Editing an antibody Fv against a YkoF domain protein

The starting design was an antibody Fv modelled against a putative thiamin/hydroxymethyl pyrimidine-binding YkoF domain protein from Bacillota. Every structure and binding outcome here is a computed prediction, and none was measured.

Target sequence: MALLTAEVSLYPQKTTNASRIISDSLESLNRYNLQTNVGPISTMLQGTEEEVWAGLKALFDRAREKSEVSMVVTISNAAG

Starting design: VH: EVKLQESGPSLVKPSQTLSLTCSVTGDVKQFNGWSWIRQFPGNRLEYMGFVSINGSAEYNPSLKSRISITRDTSKNQYYLDLNSVTTEDTAVYYCANPSLDYWGQGTTVTVSS VL: DIELTQSPATLSVTPGNSVSISCRASQSDEDEILAKFFFWYQQKSHESPRLLIKYASKLESGIPSRFSGSGSGTDFTLSINSVETEDLAVYFCQQRSPDPTTFGGGTKLEIK

With residues numbered sequentially along each chain, VH lay against target Asn30, Asn33 and Gln35, where a helix runs through a loop into a strand. VL reached target Arg31 and Tyr32 and a neighboring helix carrying Glu50, Glu51, Ala54 and Lys57. This design was the first baseline.

The first variant changed VL Tyr55 to Val. The CDR-L2 tyrosine had rested against target Met1, Glu50 and Glu51 and hydrogen-bonded to Thr48 and Glu51. Predicted affinity was far lower, and no reliable pose emerged. Valine probably lacked both the ring's reach and the hydroxyl that suited this polar patch.

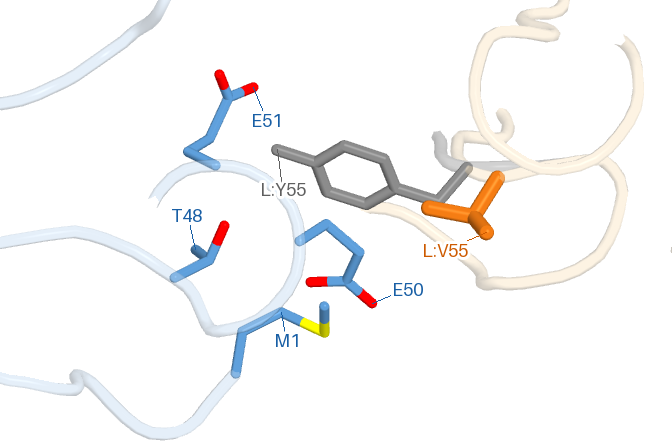
VL Tyr55 to Val, overlaid on the baseline pose near target Glu50 and Glu51, with the old side chain gray, the new one orange and target residues blue. Each close-up shows one of several predicted models, with close polar atoms joined by dashes; the text counts only contacts that most of the models share.

The next variant combined VH Ser52 to Thr with VL Arg96 to Leu. The serine had touched target Asn30, while the CDR-L3 arginine made a salt bridge to Glu51 and a backbone hydrogen bond to the like-charged Arg31. Predicted affinity hardly moved, and the baseline stayed. Threonine kept the Asn30 contact, and leucine lay against Arg31 and Tyr32, perhaps offsetting the lost polar bonds.

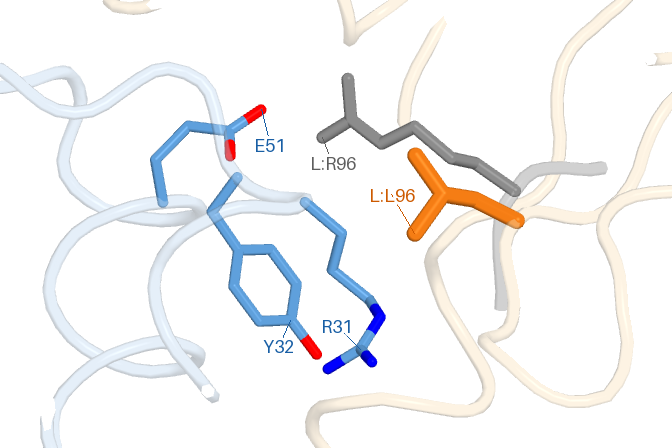
VL Arg96 to Leu, with target Arg31, Tyr32 and Glu51.

Changing VL Tyr55 to Arg again replaced the ring beside target Glu50 and Glu51. The calculation strongly disfavored it and found no trustworthy pose. A positive charge might seem suited to glutamates, but this position apparently needed the tyrosine's shape or hydroxyl.

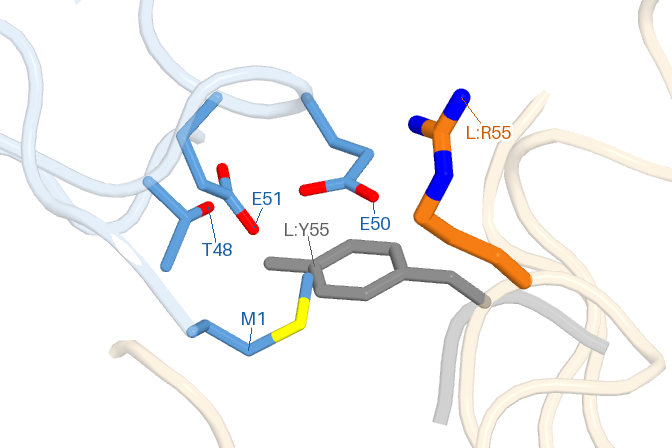
VL Tyr55 to Arg, overlaid on the baseline pose near target Glu50 and Glu51.

VH Asn32 to Gln was paired with VL Pro100 to Ser. The asparagine had hydrogen-bonded to the backbone of target Asn30, and the proline had no stable contact. This variant was expected to be a stronger binder and became the baseline. Glutamine bonded to the backbone of target Leu34, and the serine's backbone bonded to Arg31, although VL Asp99 lost its salt bridge there. Replacing proline frees a backbone NH, which may have helped, but neither edit was tested alone.

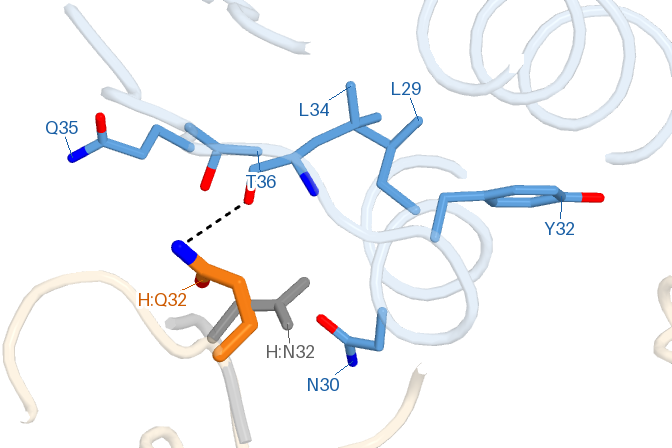
VH Asn32 to Gln, with target Asn30, Leu34 and Gln35.

Next came VH Pro98 to Thr with VL Ile33 to Ser. The CDR-H3 proline had grazed target Asn30, and the isoleucine had leaned on Trp53 and Ala54. Predicted affinity was much lower, with no dependable pose. Removing a hydrophobic contact from the helix was a plausible cause, though the threonine may have contributed.

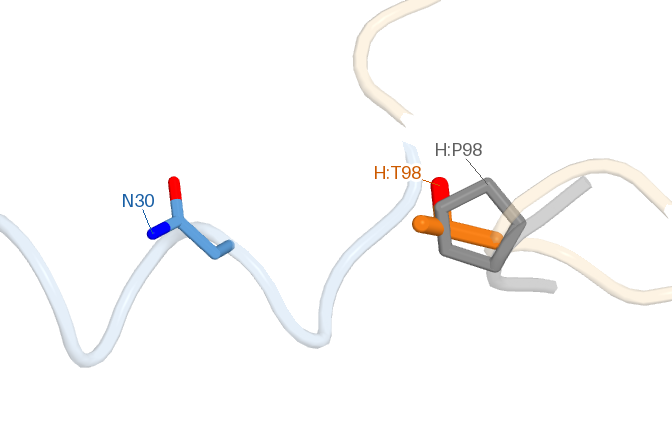
VH Pro98 to Thr, overlaid on the baseline pose near target Asn30.

VL Phe37 to Lys replaced a ring nestled among target Tyr32, Glu50, Glu51 and Ala54. The variant was expected to be a far weaker binder. The Fv adopted a different pose, with the lysine merely brushing target Lys66. Despite the nearby acids, the original site seemed to need a nonpolar ring.

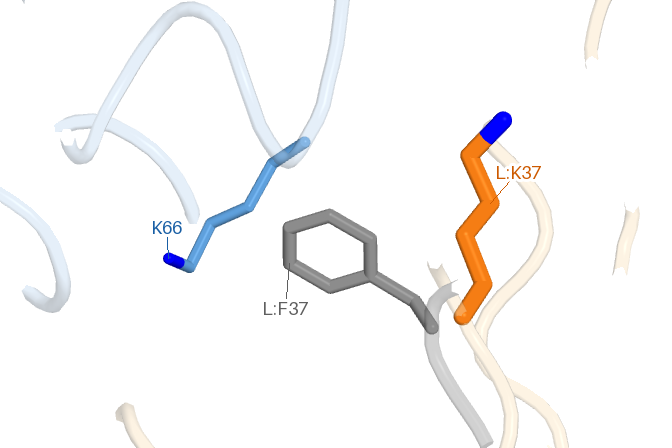
VL Phe37 to Lys near target Lys66, with the old binder overlaid on the new pose.

Another variant returned VH Gln32 to Asn and changed VL Arg96 to Ser. The glutamine had bonded to the backbone of target Leu34, and the arginine to Glu51 and the backbone of Arg31. The pair was heavily disfavored by the calculation. Asparagine retained the Leu34 bond, but serine made no lasting contact, and VL Pro98 and Ser100 lost their backbone bonds to Arg31. This suggested that a small residue at VL 96 unsettled CDR-L3, without isolating that edit.

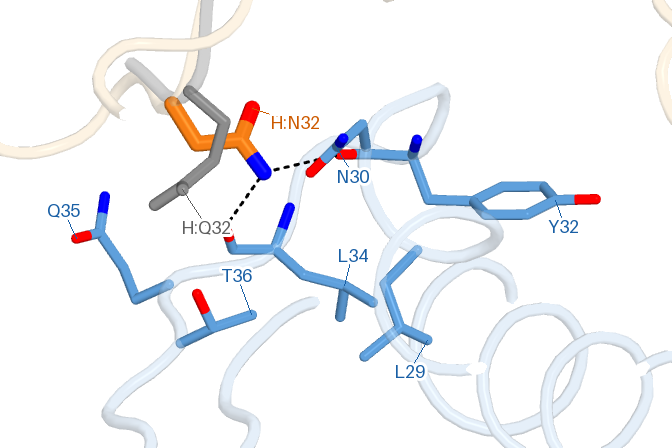
VH Gln32 to Asn, with target Asn30, Leu34 and Gln35.

VH Pro98 to Ile, on its own, altered the residue that skimmed target Asn30. Predicted affinity was higher, and this became the baseline. Isoleucine lightly touched target Asn30 through Asn33, while VH Gln32 traded its Leu34 bond for packing on Gln35 and VH Ser56 lost a bond to Glu27. The branched side chain may have fitted the end of the helix better, though such light contacts explain little.

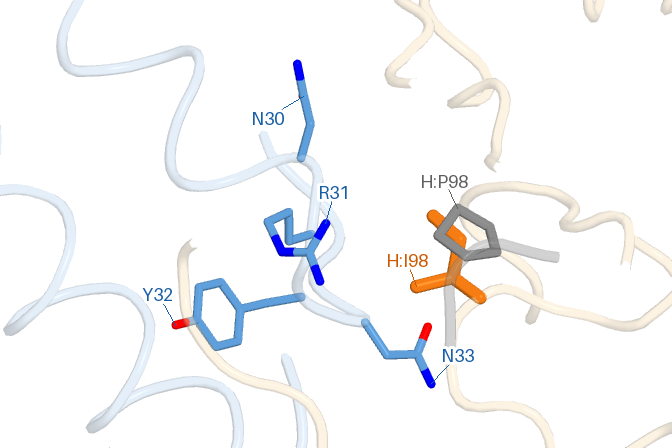
VH Pro98 to Ile, with target Asn30, Arg31, Tyr32 and Asn33.

VL Asp31 to Phe replaced a CDR-L1 residue that formed a salt bridge with target Lys57. The calculation disfavored it. The ring still lay against the lysine, but packing, even with new VH hydrogen bonds elsewhere, apparently could not replace the charge pair.

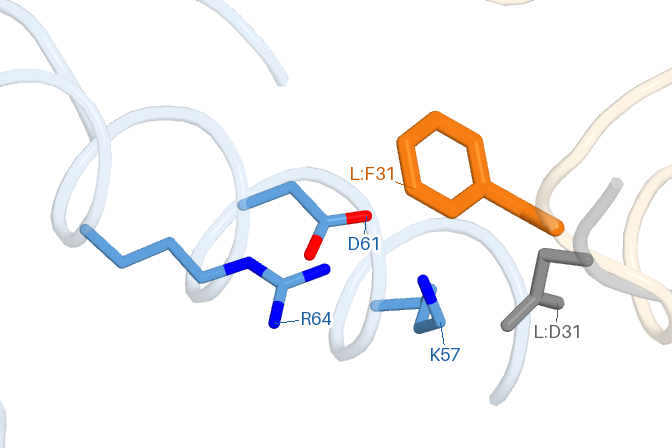
VL Asp31 to Phe, with target Lys57, Asp61 and Arg64.

Nearby, VL Leu34 to Phe changed a side chain resting on target Ala54 and Lys57. This variant was favored by the calculation and carried forward as the baseline. Phenylalanine kept those contacts and also reached Ala58. The small alanines probably left room for a broad ring to cover more of the helix.

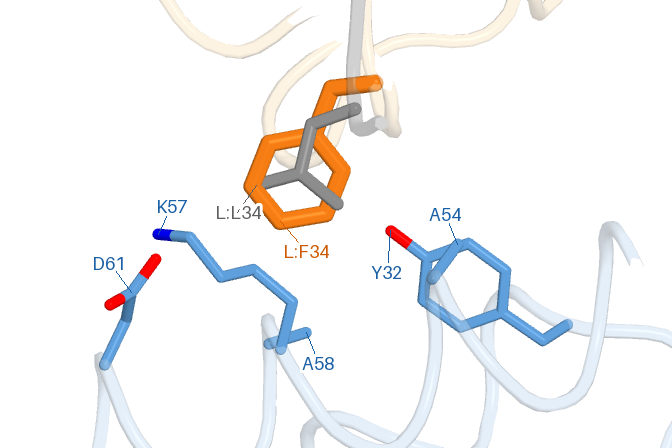
VL Leu34 to Phe, with target Ala54, Lys57 and Ala58.

In CDR-H2, VH Ser56 to Tyr enlarged a residue that only just reached target Glu27 and Asn30. Predicted affinity was about the same, so the edit was not kept. The ring packed against both, but covering this polar surface seemed to earn little.

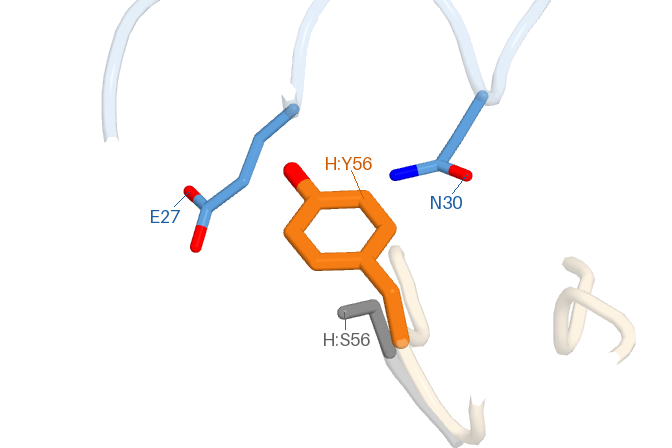
VH Ser56 to Tyr, with target Glu27 and Asn30.

VL Arg96 to Leu was then tried alone, replacing the partner of target Glu51 and the Arg31 backbone. The calculation showed no clear preference, and arginine stayed. Leucine settled against target Tyr32, while VL Ser97, Ser100 and Thr101 lost their bonds to Arg31. Hydrophobic packing apparently compensated, so the salt bridge looked dispensable.

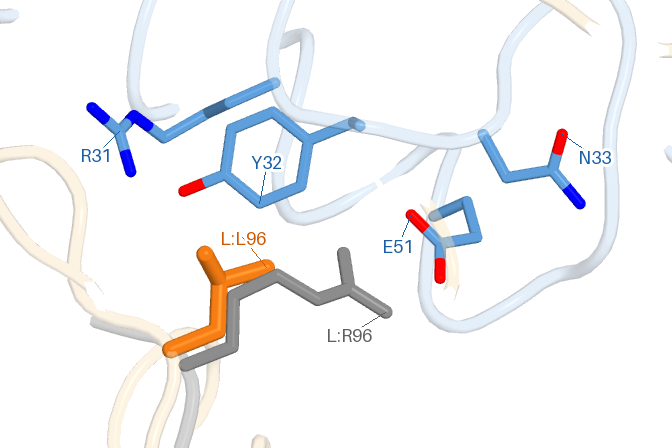
VL Arg96 to Leu, with target Arg31, Tyr32 and Glu51.

VH Ser56 to Phe revisited the faint contact with target Glu27 and Asn30. The variant was expected to bind much like the baseline, which was retained. The ring covered both residues, and VH Ser52 gained a hydrogen bond to Asn30. As with tyrosine, more contact here brought no evident benefit.

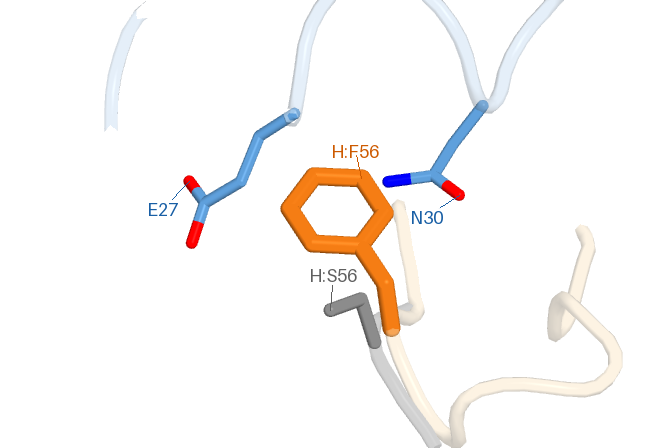
VH Ser56 to Phe, with target Glu27 and Asn30.

In CDR-H1, VH Gln30 to Asn shortened a side chain that brushed target Asn33 and Gln35. Predicted affinity was essentially unchanged, as was the baseline. Asparagine made the same light contacts, suggesting a peripheral position.

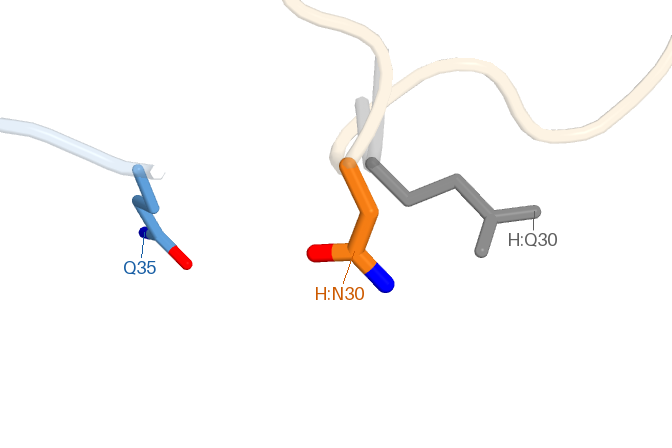
VH Gln30 to Asn, with target Gln35.

VH Ile98 to Tyr replaced the residue lightly touching target Asn30, Arg31 and Tyr32. A weaker binder was predicted. Tyrosine pressed against Arg31 and Tyr32 and hydrogen-bonded to the Arg31 backbone. Those gains did not explain the result, though a bulky polar ring may have been costly to accommodate.

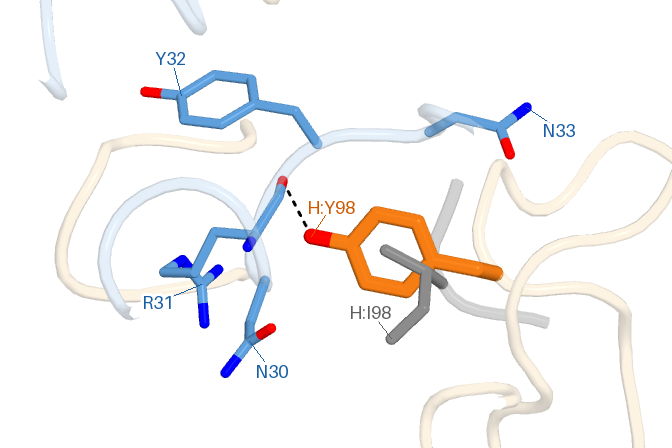
VH Ile98 to Tyr, with target Asn30, Arg31 and Tyr32.

VL Phe37 to His put a different ring among target Tyr32, Glu50, Glu51 and Ala54. Predicted affinity fell sharply. Histidine only grazed Ala54, and VL Tyr55 and Lys58 lost their packing on Glu51 and Glu50, respectively. The smaller, more polar ring probably failed to seat VL against the helix.

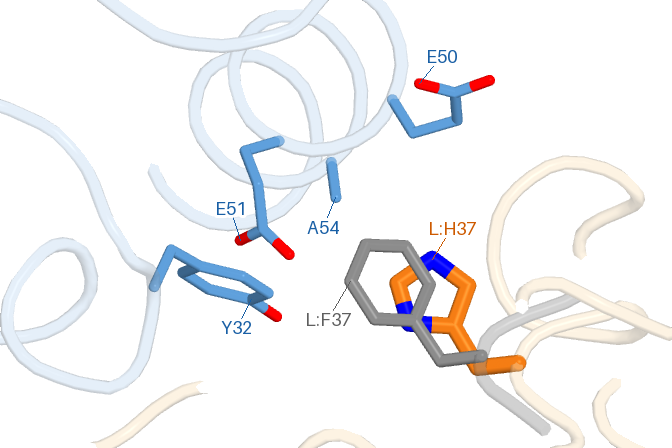
VL Phe37 to His, with target Tyr32, Glu50, Glu51 and Ala54.

VH Gln30 to Lys added a charge where glutamine had skimmed target Asn33 and Gln35. The calculation was indifferent, and the edit was not adopted. Lysine made only a glancing contact with Gln35, again consistent with a tolerant edge.

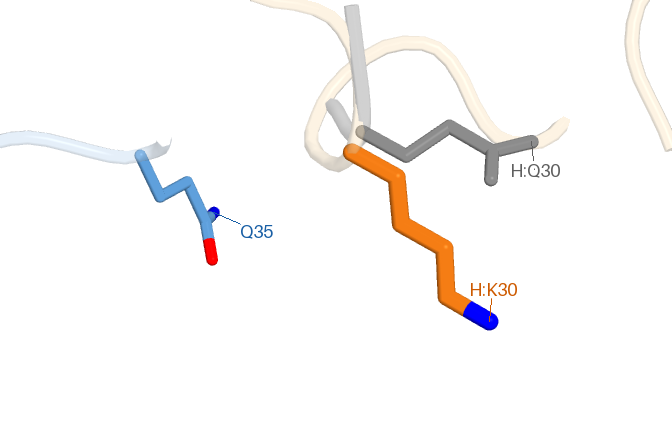
VH Gln30 to Lys, with target Gln35.

VH Ile98 to His was combined with VL Ser97 to Thr. The isoleucine had made light contact with target Asn30, Arg31 and Tyr32, and the serine's backbone had bonded to Arg31. Predicted affinity was lower. Threonine preserved its predecessor's bond, while histidine packed on Arg31 and Tyr32 and bonded to the backbone from Asn30 to Tyr32. The resemblance to tyrosine at VH 98 hinted that polar rings fitted poorly, but the edits were not separated.

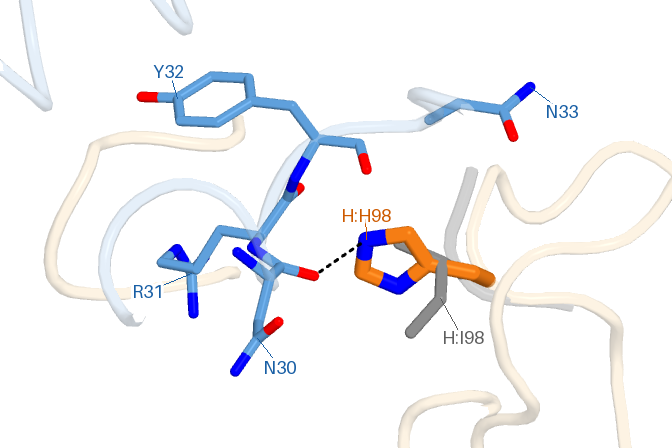
VH Ile98 to His, with target Asn30, Arg31 and Tyr32.

The best design overall carried VH Asn32 to Gln, VH Pro98 to Ile, VL Leu34 to Phe and VL Pro100 to Ser. Its interface was confidently modelled, and it was expected to be a far stronger binder than the starting design.

Final design: VH: EVKLQESGPSLVKPSQTLSLTCSVTGDVKQFQGWSWIRQFPGNRLEYMGFVSINGSAEYNPSLKSRISITRDTSKNQYYLDLNSVTTEDTAVYYCANISLDYWGQGTTVTVSS VL: DIELTQSPATLSVTPGNSVSISCRASQSDEDEIFAKFFFWYQQKSHESPRLLIKYASKLESGIPSRFSGSGSGTDFTLSINSVETEDLAVYFCQQRSPDSTTFGGGTKLEIK

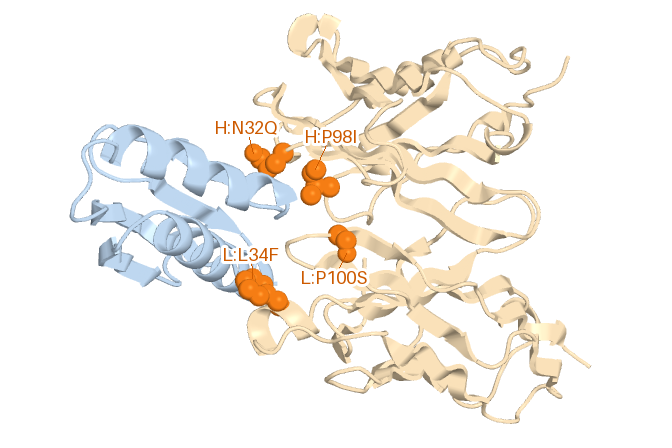
The whole final complex, with the target pale blue, the binder pale orange and side chains that differ from the start as orange spheres.

Taken together, the predictions favored aromatic packing along the target helix from Glu50 to Ala58: tyrosine at VL 55 against the glutamates, phenylalanine at VL 37 between Tyr32 and Ala54, and phenylalanine at VL 34 over the alanines. They also favored aspartate at VL 31 opposite target Lys57, and isoleucine at VH 98 beside target Asn30 to Tyr32. Glutamine at VH 32, serine at VL 100 and the hydrophobic VL Ile33 had support only from paired edits. CDR-L3 held target Arg31 largely through backbone hydrogen bonds, with VL 96 accepting arginine or leucine, while VH 30 and VH 56 tolerated the substitutions tried.

The calculation argued against swapping VL Phe37 or Tyr55 for smaller or positively charged residues, giving up the salt bridge to target Lys57, or placing a polar ring at VH 98. A small residue at VL 96 was also suspect.